Mutating an antibody against a Streptomyces peptidase inhibitor

A glycine-rich loop offers an antibody few side chains to grip, and its polar backbone must shed water to be buried. The site on this Streptomyces peptidase inhibitor combined such a loop with scattered charges and a few hydrophobic residues. All structures and binding effects here were computed, not measured.

Target sequence: MARHRLTLAALGAALAVGSALSTGSGTAAAAPAGVQAAWDGCDVGDICVYTGANGTGSVCAWDGDDPDWTSGNIRCSWAESKNVVSIWNRGTGGAGTLRHVKFYKKANYQDYYGCAAQGFKGNTGPDAGSSLRSHKWVTSC

Starting antibody Fv: VH: QVQLVQSGAEVKKPGASVKVSCKASGYTFTRYVMHWVRQAPGQGLEWMGEISAENGGTNYNEKFKSRVTMTRDTSTSTVYMELSSLRSEDTAVYYCARQGPHSPTLLWGQGTTVTVSS VL: DIQMTQSPSSLSASVGDRVTITCRASQGIDDYLAWYQQKPGKAPKLLIYSAKRLETGVPSRFSGSGSGTDFTFTISSLQPEDIATYYCQQELSLPWTFGQGTKLEIK

Modelled complex:
Amino acid sequence: MARHRLTLAALGAALAVGSALSTGSGTAAAAPAGVQAAWDGCDVGDICVYTGANGTGSVCAWDGDDPDWTSGNIRCSWAESKNVVSIWNRGTGGAGTLRHVKFYKKANYQDYYGCAAQGFKGNTGPDAGSSLRSHKWVTSC
Amino acid sequence: QVQLVQSGAEVKKPGASVKVSCKASGYTFTRYVMHWVRQAPGQGLEWMGEISAENGGTNYNEKFKSRVTMTRDTSTSTVYMELSSLRSEDTAVYYCARQGPHSPTLLWGQGTTVTVSS
Amino acid sequence: DIQMTQSPSSLSASVGDRVTITCRASQGIDDYLAWYQQKPGKAPKLLIYSAKRLETGVPSRFSGSGSGTDFTFTISSLQPEDIATYYCQQELSLPWTFGQGTKLEIK
């Protein structure tokens, strides 16, 4: 699989192909073993990334920028070993505000990967994403 | 540690303008959005608009769009809200509020009382 | 614009009572809802976001539930310091809109 050829169209197309928009309510205080709620762990206002398709697998979530997912107050434990396969941008700003998210393959916003428009809920594309290391909120993709 | 400090109370006559300031500290000013919300005496909360600290882009509530201007100064980490053609019903407390880091909701300044009377 | 209708507009209860406030959105907002507490002369304080998530430092007697158009805010055992006006706010789209508020008093 050619990771570094992940298509910008999968993120830049702003296509909201979500399987279950209503599943983000977060009532999973005692989810049964072996049951995984899609899109769990993503609060309103967060940018969330998942290791599996359609909001499955492990999640990392942020309400701000992160210049290095492997350090700082919020550490994404799987960032060095697994790809981002699906994304949910739950940003709440209006037009012209910091409501979209750019992702980068290296720390400190280096090696641009793609942009999740506000409301994007879906997969990174058929290439199963890339190993990402930083992100920032932006006003436009 | 995050702090929003607003300018002091204002008394204005109808027809005048008021410019309220909101100085931010304790976070990276340019990466966040500042909102303005007002509250008339004994009344509820009313969203007036927002400004991106990064590029100065604004969105205004249609109710105020013809009379409100929001600006920011990145060198002083300060946001301004100017309301023109004041009327008595513009008497209110005006709050600046930053959109929170892990929450989409607002972290508020102390408020600025604006009184419009003849 | 999305209209937010709170009920009741005022409420009187005794210490230890369970208090329930409701909020209805004029259209679906999923879980894009926040609850605020405002004491006289103070700025509003965030209690709950994402309809049901407690903000850091908020006592566990406060809770929120609902999604779509119908939301509920609950104080499980009312305390004297909970005298305030409570507001819901939709966070889905601009303009952000607030409920009219619910003034809570102690009997």

Antibody residues are marked VH or VL and numbered sequentially along each chain; unmarked residues belong to the target. Each variant was made from, and compared with, the best design so far, called the working design.

The first variant was VH G57A + VL E91A. The glycine had no steady contact, and the glutamate grazed target V44 and T92. Our model estimated that the pair boosted binding, and it became the working design. VH A57 now packed on G96, while VH R31 reached L98 and VH S52 reached T97. The added methyl may have filled a gap against the loop, though removing the glutamate's charge could also have helped.

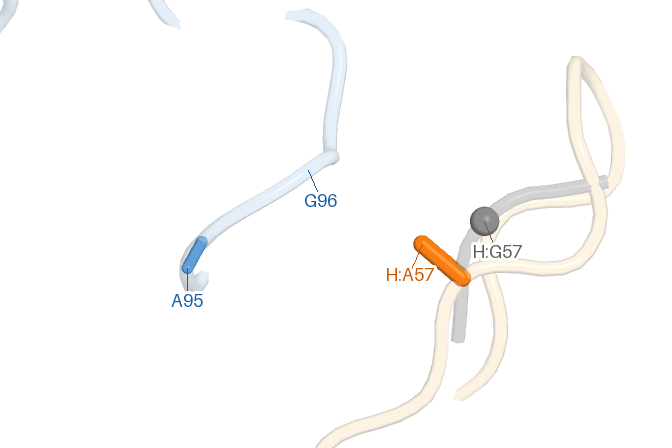
VH G57A near target A95 and G96, with the old residue gray, the new one orange and the target blue. Dashes in these pictures mark polar contacts in a single prediction; the text goes by what most predictions agree on, which may be fewer bonds.

In VH Y32L + VL Y49E, the VH tyrosine had brushed target M1 and the VL tyrosine had rested on R3. These mutations were predicted to weaken binding greatly and were dropped. No reliable pose emerged, so contacts could not explain the loss.

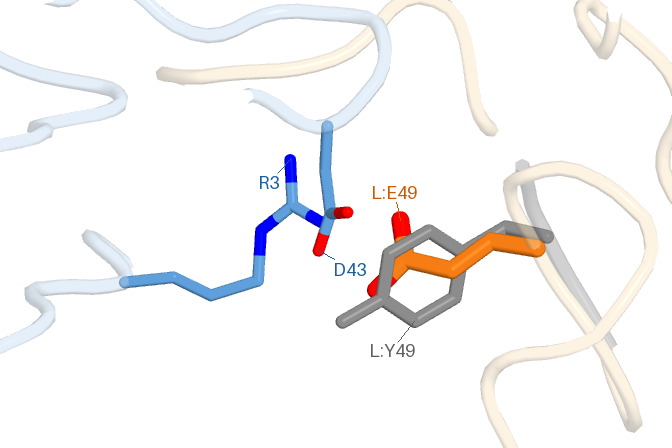
VL Y49E, laid onto the earlier pose, with target R3 and D43.

VH E54D + VL Y49L + VL R53K changed residues that had, respectively, packed on L98, packed on R3 and formed a salt bridge with D43. The predicted result was tighter binding, and all three were kept. The lysine preserved the bridge, the aspartate grazed L98 and T139, and the leucine grazed V44. VH R31 lost its contacts with L98 and W137, leaving no obvious explanation for the gain.

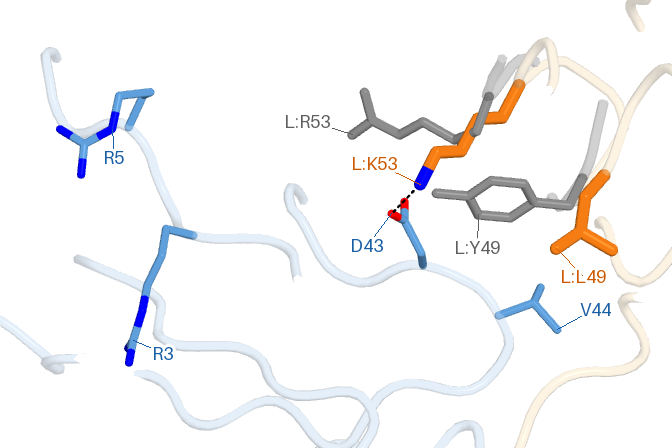
VL R53K + VL Y49L with target R3, R5, D43 and V44.

VH S52N + VL K53R replaced a serine lightly touching G96 and T97 and the lysine paired with D43. The variant fell far below the working design in predicted binding and had no dependable pose. Since arginine had bridged to D43 before, crowding by the larger asparagine seemed the likelier cause.

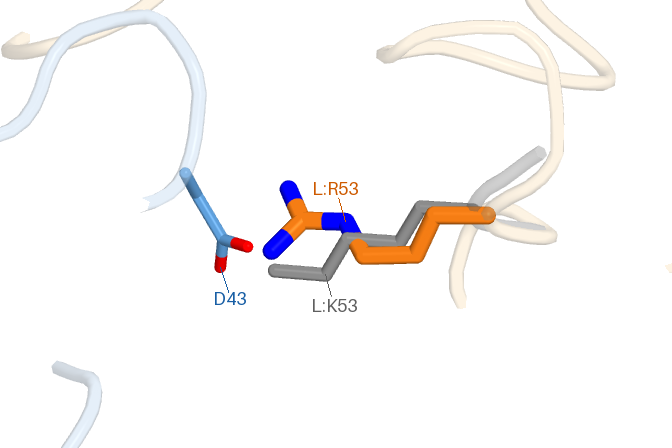
VL K53R, laid onto the earlier pose, with target D43.

In VH E50N + VH S103H, the glutamate had hydrogen-bonded to the G94 backbone, and the serine had skimmed V44, G45 and T92. The pair left the antibody a much weaker predicted binder. The asparagine bonded to the G93 backbone instead, the histidine packed on G45, and VH N59 lost its packing on G94. Contacts gained elsewhere apparently could not offset a disturbed hold on the loop.

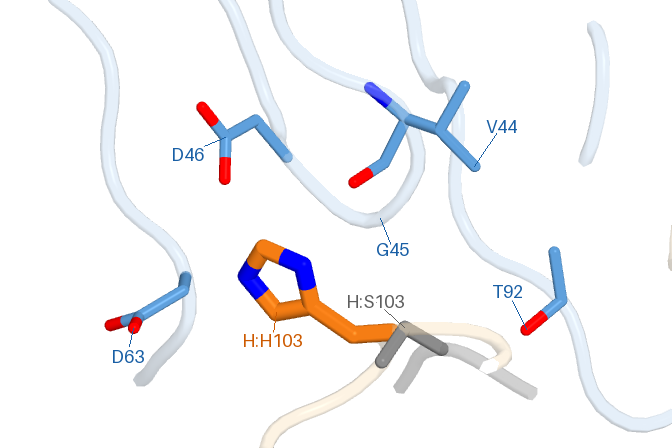
VH S103H with target V44, G45, D46, D63 and T92.

VH E50T + VH S52L + VL W96L altered the same glutamate, the serine beside G96 and T97, and a tryptophan grazing T92. In the model, the set seemed strongly unfavorable to binding. The pose shifted, and of the new residues only VH L52 touched the target, lightly. Backbone bonds to G93 appeared, but several contacts with G94 and G96 vanished, probably a poor exchange.

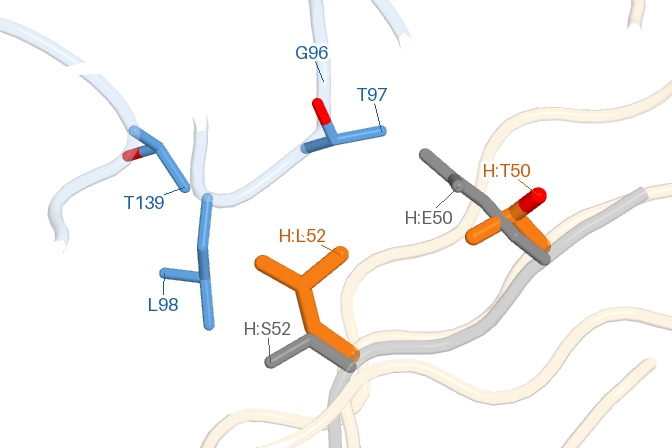
VH S52L + VH E50T with target G96, T97, L98 and T139, the old binder laid onto the new pose.

Next came VH N55H + VH H102I. The asparagine had bonded to the G96 backbone, while the histidine had hydrogen-bonded with T92 and L98 and packed against L98 and W137. Our model estimated that binding diminished sharply, and the pose was uncertain. Isoleucine lacks histidine's flat, polar ring, a plausible cause, although the neighbor of G96 changed too.

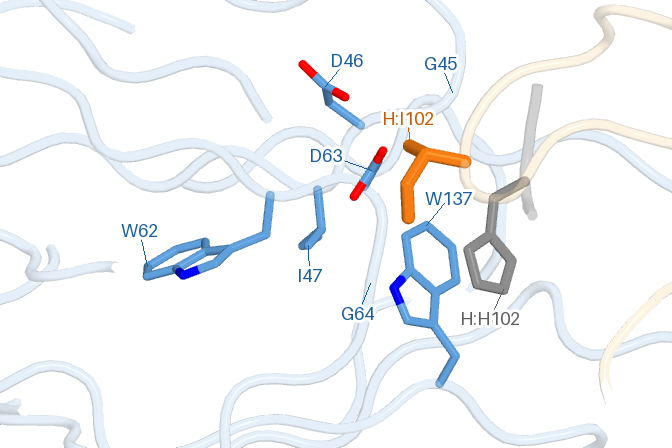
VH H102I, laid onto the earlier pose, with target residues including G45, D63 and W137.

VH H102N + VL Y32W + VL K53S replaced that histidine, a tyrosine lying against V44, R90 and T92, and the lysine bridging to D43. Together they greatly weakened predicted binding, and the antibody could not be placed reliably. Serine cannot form a salt bridge, but the missing histidine ring or the bulkier tryptophan might have mattered as much.

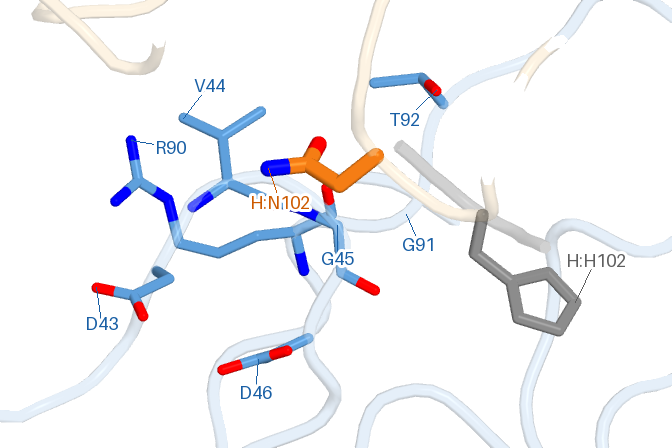
VH H102N, laid onto the earlier pose, with target residues including V44, R90 and T92.

In VH E50K + VH P104F, the glutamate had held the G94 backbone and the proline had sat against V44 and T92. The modelled result was weaker binding. In a shifted pose, the phenylalanine packed on V44 and its backbone bonded to T92, but the lysine found no steady partner, and VH R31 lost its salt bridge with D65. Lysine's side chain cannot accept a hydrogen bond as glutamate's does, which may have loosened the loop.

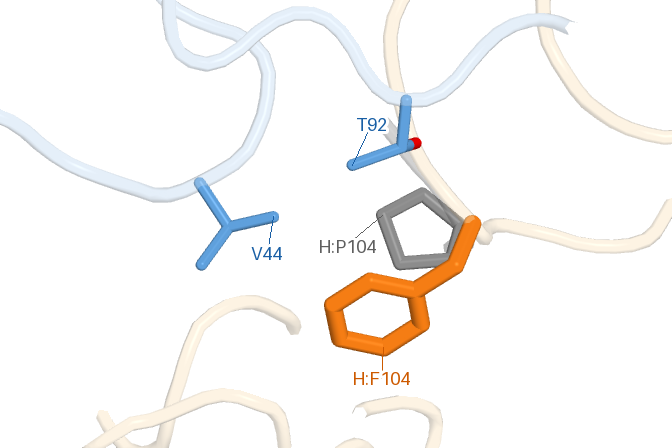
VH P104F with target V44 and T92.

VH N59H + VL Y32W changed an asparagine that had packed on G94 and bonded to the A95 backbone, along with the tyrosine over V44, R90 and T92. The variant was predicted to underperform the working design by a wide margin. Its pose was unresolved, but both replacements were larger and may have overfilled close-fitting positions.

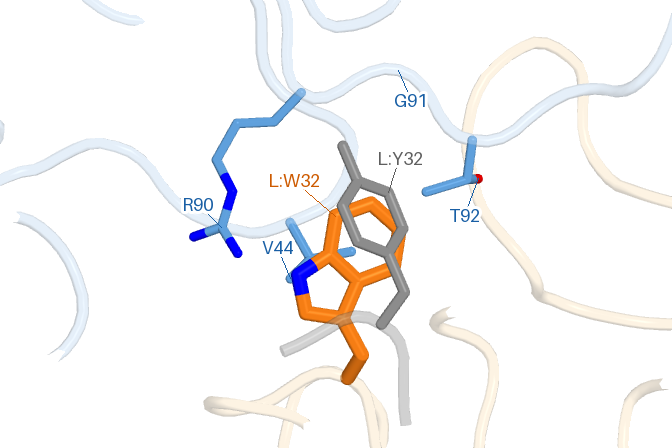
VL Y32W with target V44, R90, G91 and T92.

VH N59V + VH P104Y exchanged the same asparagine and the proline touching V44 and T92. This left a far weaker binder in the prediction, with no trustworthy pose. Valine has no side-chain group to bond with A95, and tyrosine may have been too large or too flexible a substitute for proline.

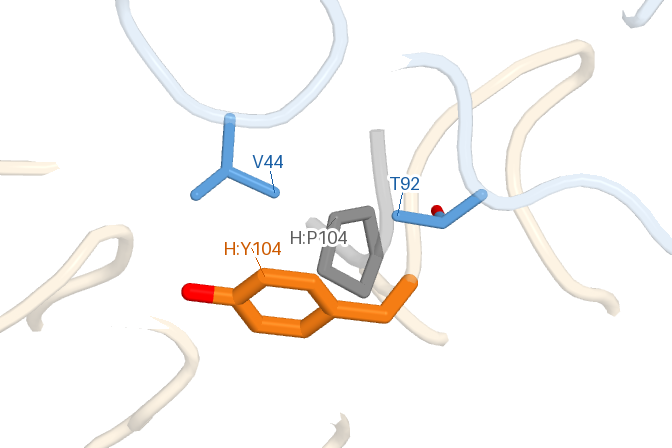
VH P104Y with target V44 and T92.

VH R31L + VH E50S + VH H102L replaced the partners of D65, the G94 backbone and the L98/W137 patch, respectively. The set appeared highly unfavorable to computed binding. No convincing pose was found, perhaps because several polar anchors were removed at once.

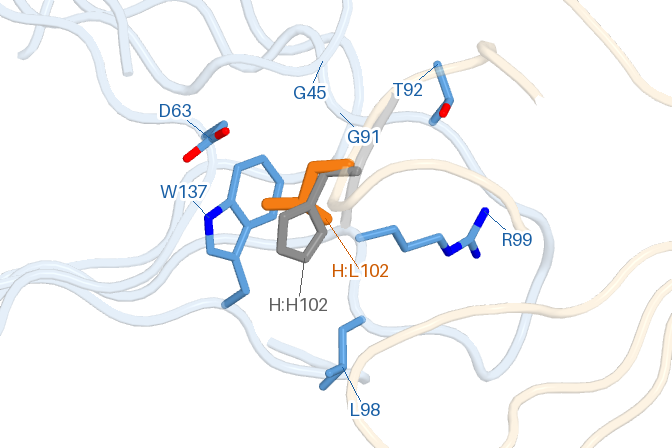
VH H102L, laid onto the earlier pose, with target residues including T92, L98 and W137.

In VH S52L + VL A91H, the serine had only brushed G96 and T97, and the alanine T92. Our model estimated that binding fell steeply. The pose was uncertain, but the result suggested that a small residue making little contact may still have no room to grow.

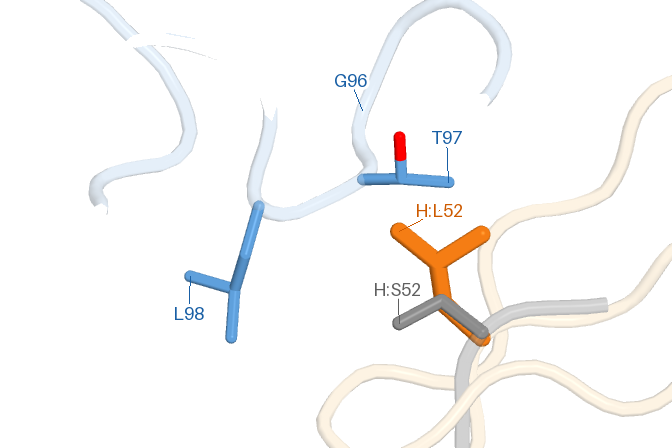
VH S52L, laid onto the earlier pose, with target G96, T97 and L98.

VH A57G + VH Q99P removed the methyl resting on G96 and a glutamine grazing T92. The mutations were predicted to weaken binding greatly. Neither new residue made steady contact, and VH P104 lost its packing on T92. This fitted a useful role for the methyl, though the new proline could also have distorted CDR-H3.

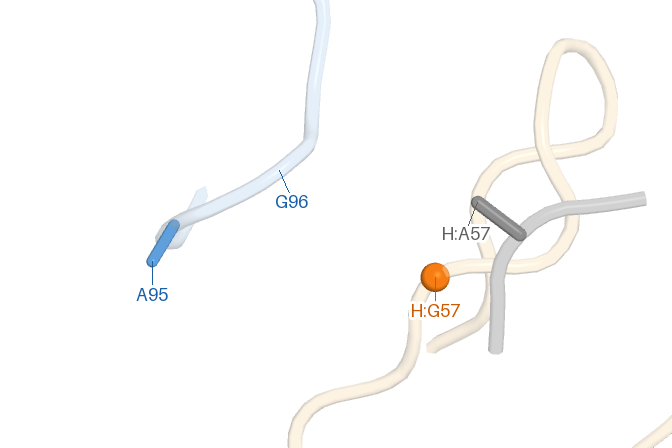
VH A57G with target A95 and G96.

In VH D54N + VH P104D, the aspartate had lightly touched L98 and T139, and the proline had packed on V44 and T92. The pair produced weaker predicted binding. The pose moved, and the asparagine settled against L98, but VH D104 had no steady contact. A charged group probably suited hydrophobic V44 less well than proline's ring had.

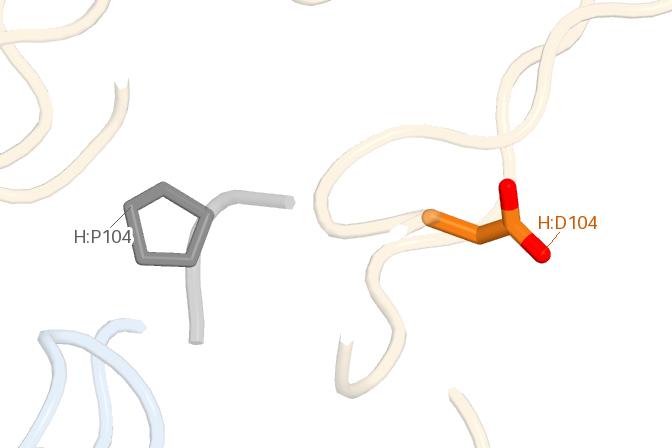
VH P104D, the old binder laid onto the new pose, with no target residue close enough to draw.

VH A53G + VL S93D changed two residues with no steady target contact. The variant outperformed the working design in predicted binding and replaced it. Neither new residue made steady contact either, so the contacts did not explain the improvement.

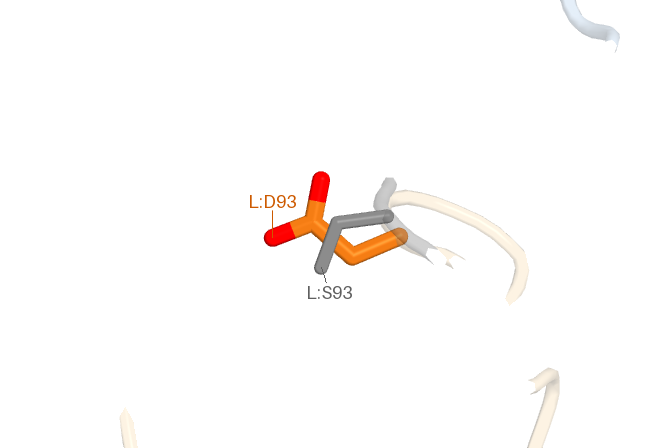
VL S93D, with no target residue close enough to draw.

The best design overall carried VH A53G + VH E54D + VH G57A + VL Y49L + VL R53K + VL E91A + VL S93D. It was predicted to bind far better than the start, with moderate confidence in its interface.

Final sequence: VH: QVQLVQSGAEVKKPGASVKVSCKASGYTFTRYVMHWVRQAPGQGLEWMGEISGDNGATNYNEKFKSRVTMTRDTSTSTVYMELSSLRSEDTAVYYCARQGPHSPTLLWGQGTTVTVSS VL: DIQMTQSPSSLSASVGDRVTITCRASQGIDDYLAWYQQKPGKAPKLLILSAKKLETGVPSRFSGSGSGTDFTFTISSLQPEDIATYYCQQALDLPWTFGQGTKLEIK

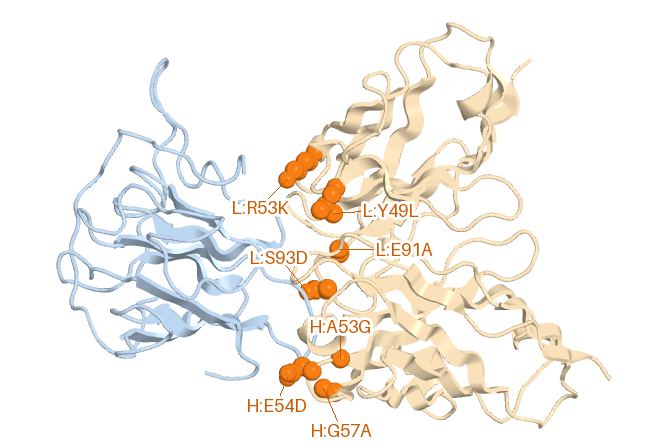
The final complex, with the target pale blue, the antibody pale orange and the mutated side chains as orange spheres.

Against this target, the predictions favored a close fit to the glycine-rich loop. VH E50, VH N59 and VH N55 supplied polar side chains for the backbone of G94, A95 and G96, while small hydrophobic VH A57 and VH V33 covered G96 and T97. In CDR-H3, VH H102 combined hydrogen bonding with packing on L98 and W137, and compact VH P104 met V44. Aromatic VL Y32 spanned V44, R90 and T92. Complementary charges completed the interface: VH R31 with D65, VL D31 with R90, and VL K53 with D43.

The predictions disfavored variants that enlarged VH S52 or VL Y32, or replaced VH E50, VH N59, VH H102 or VH P104. Because mutations always came in groups, these were recurring patterns rather than isolated effects. The favored designs kept those residues, preserved the salt bridges and made mostly modest changes around them.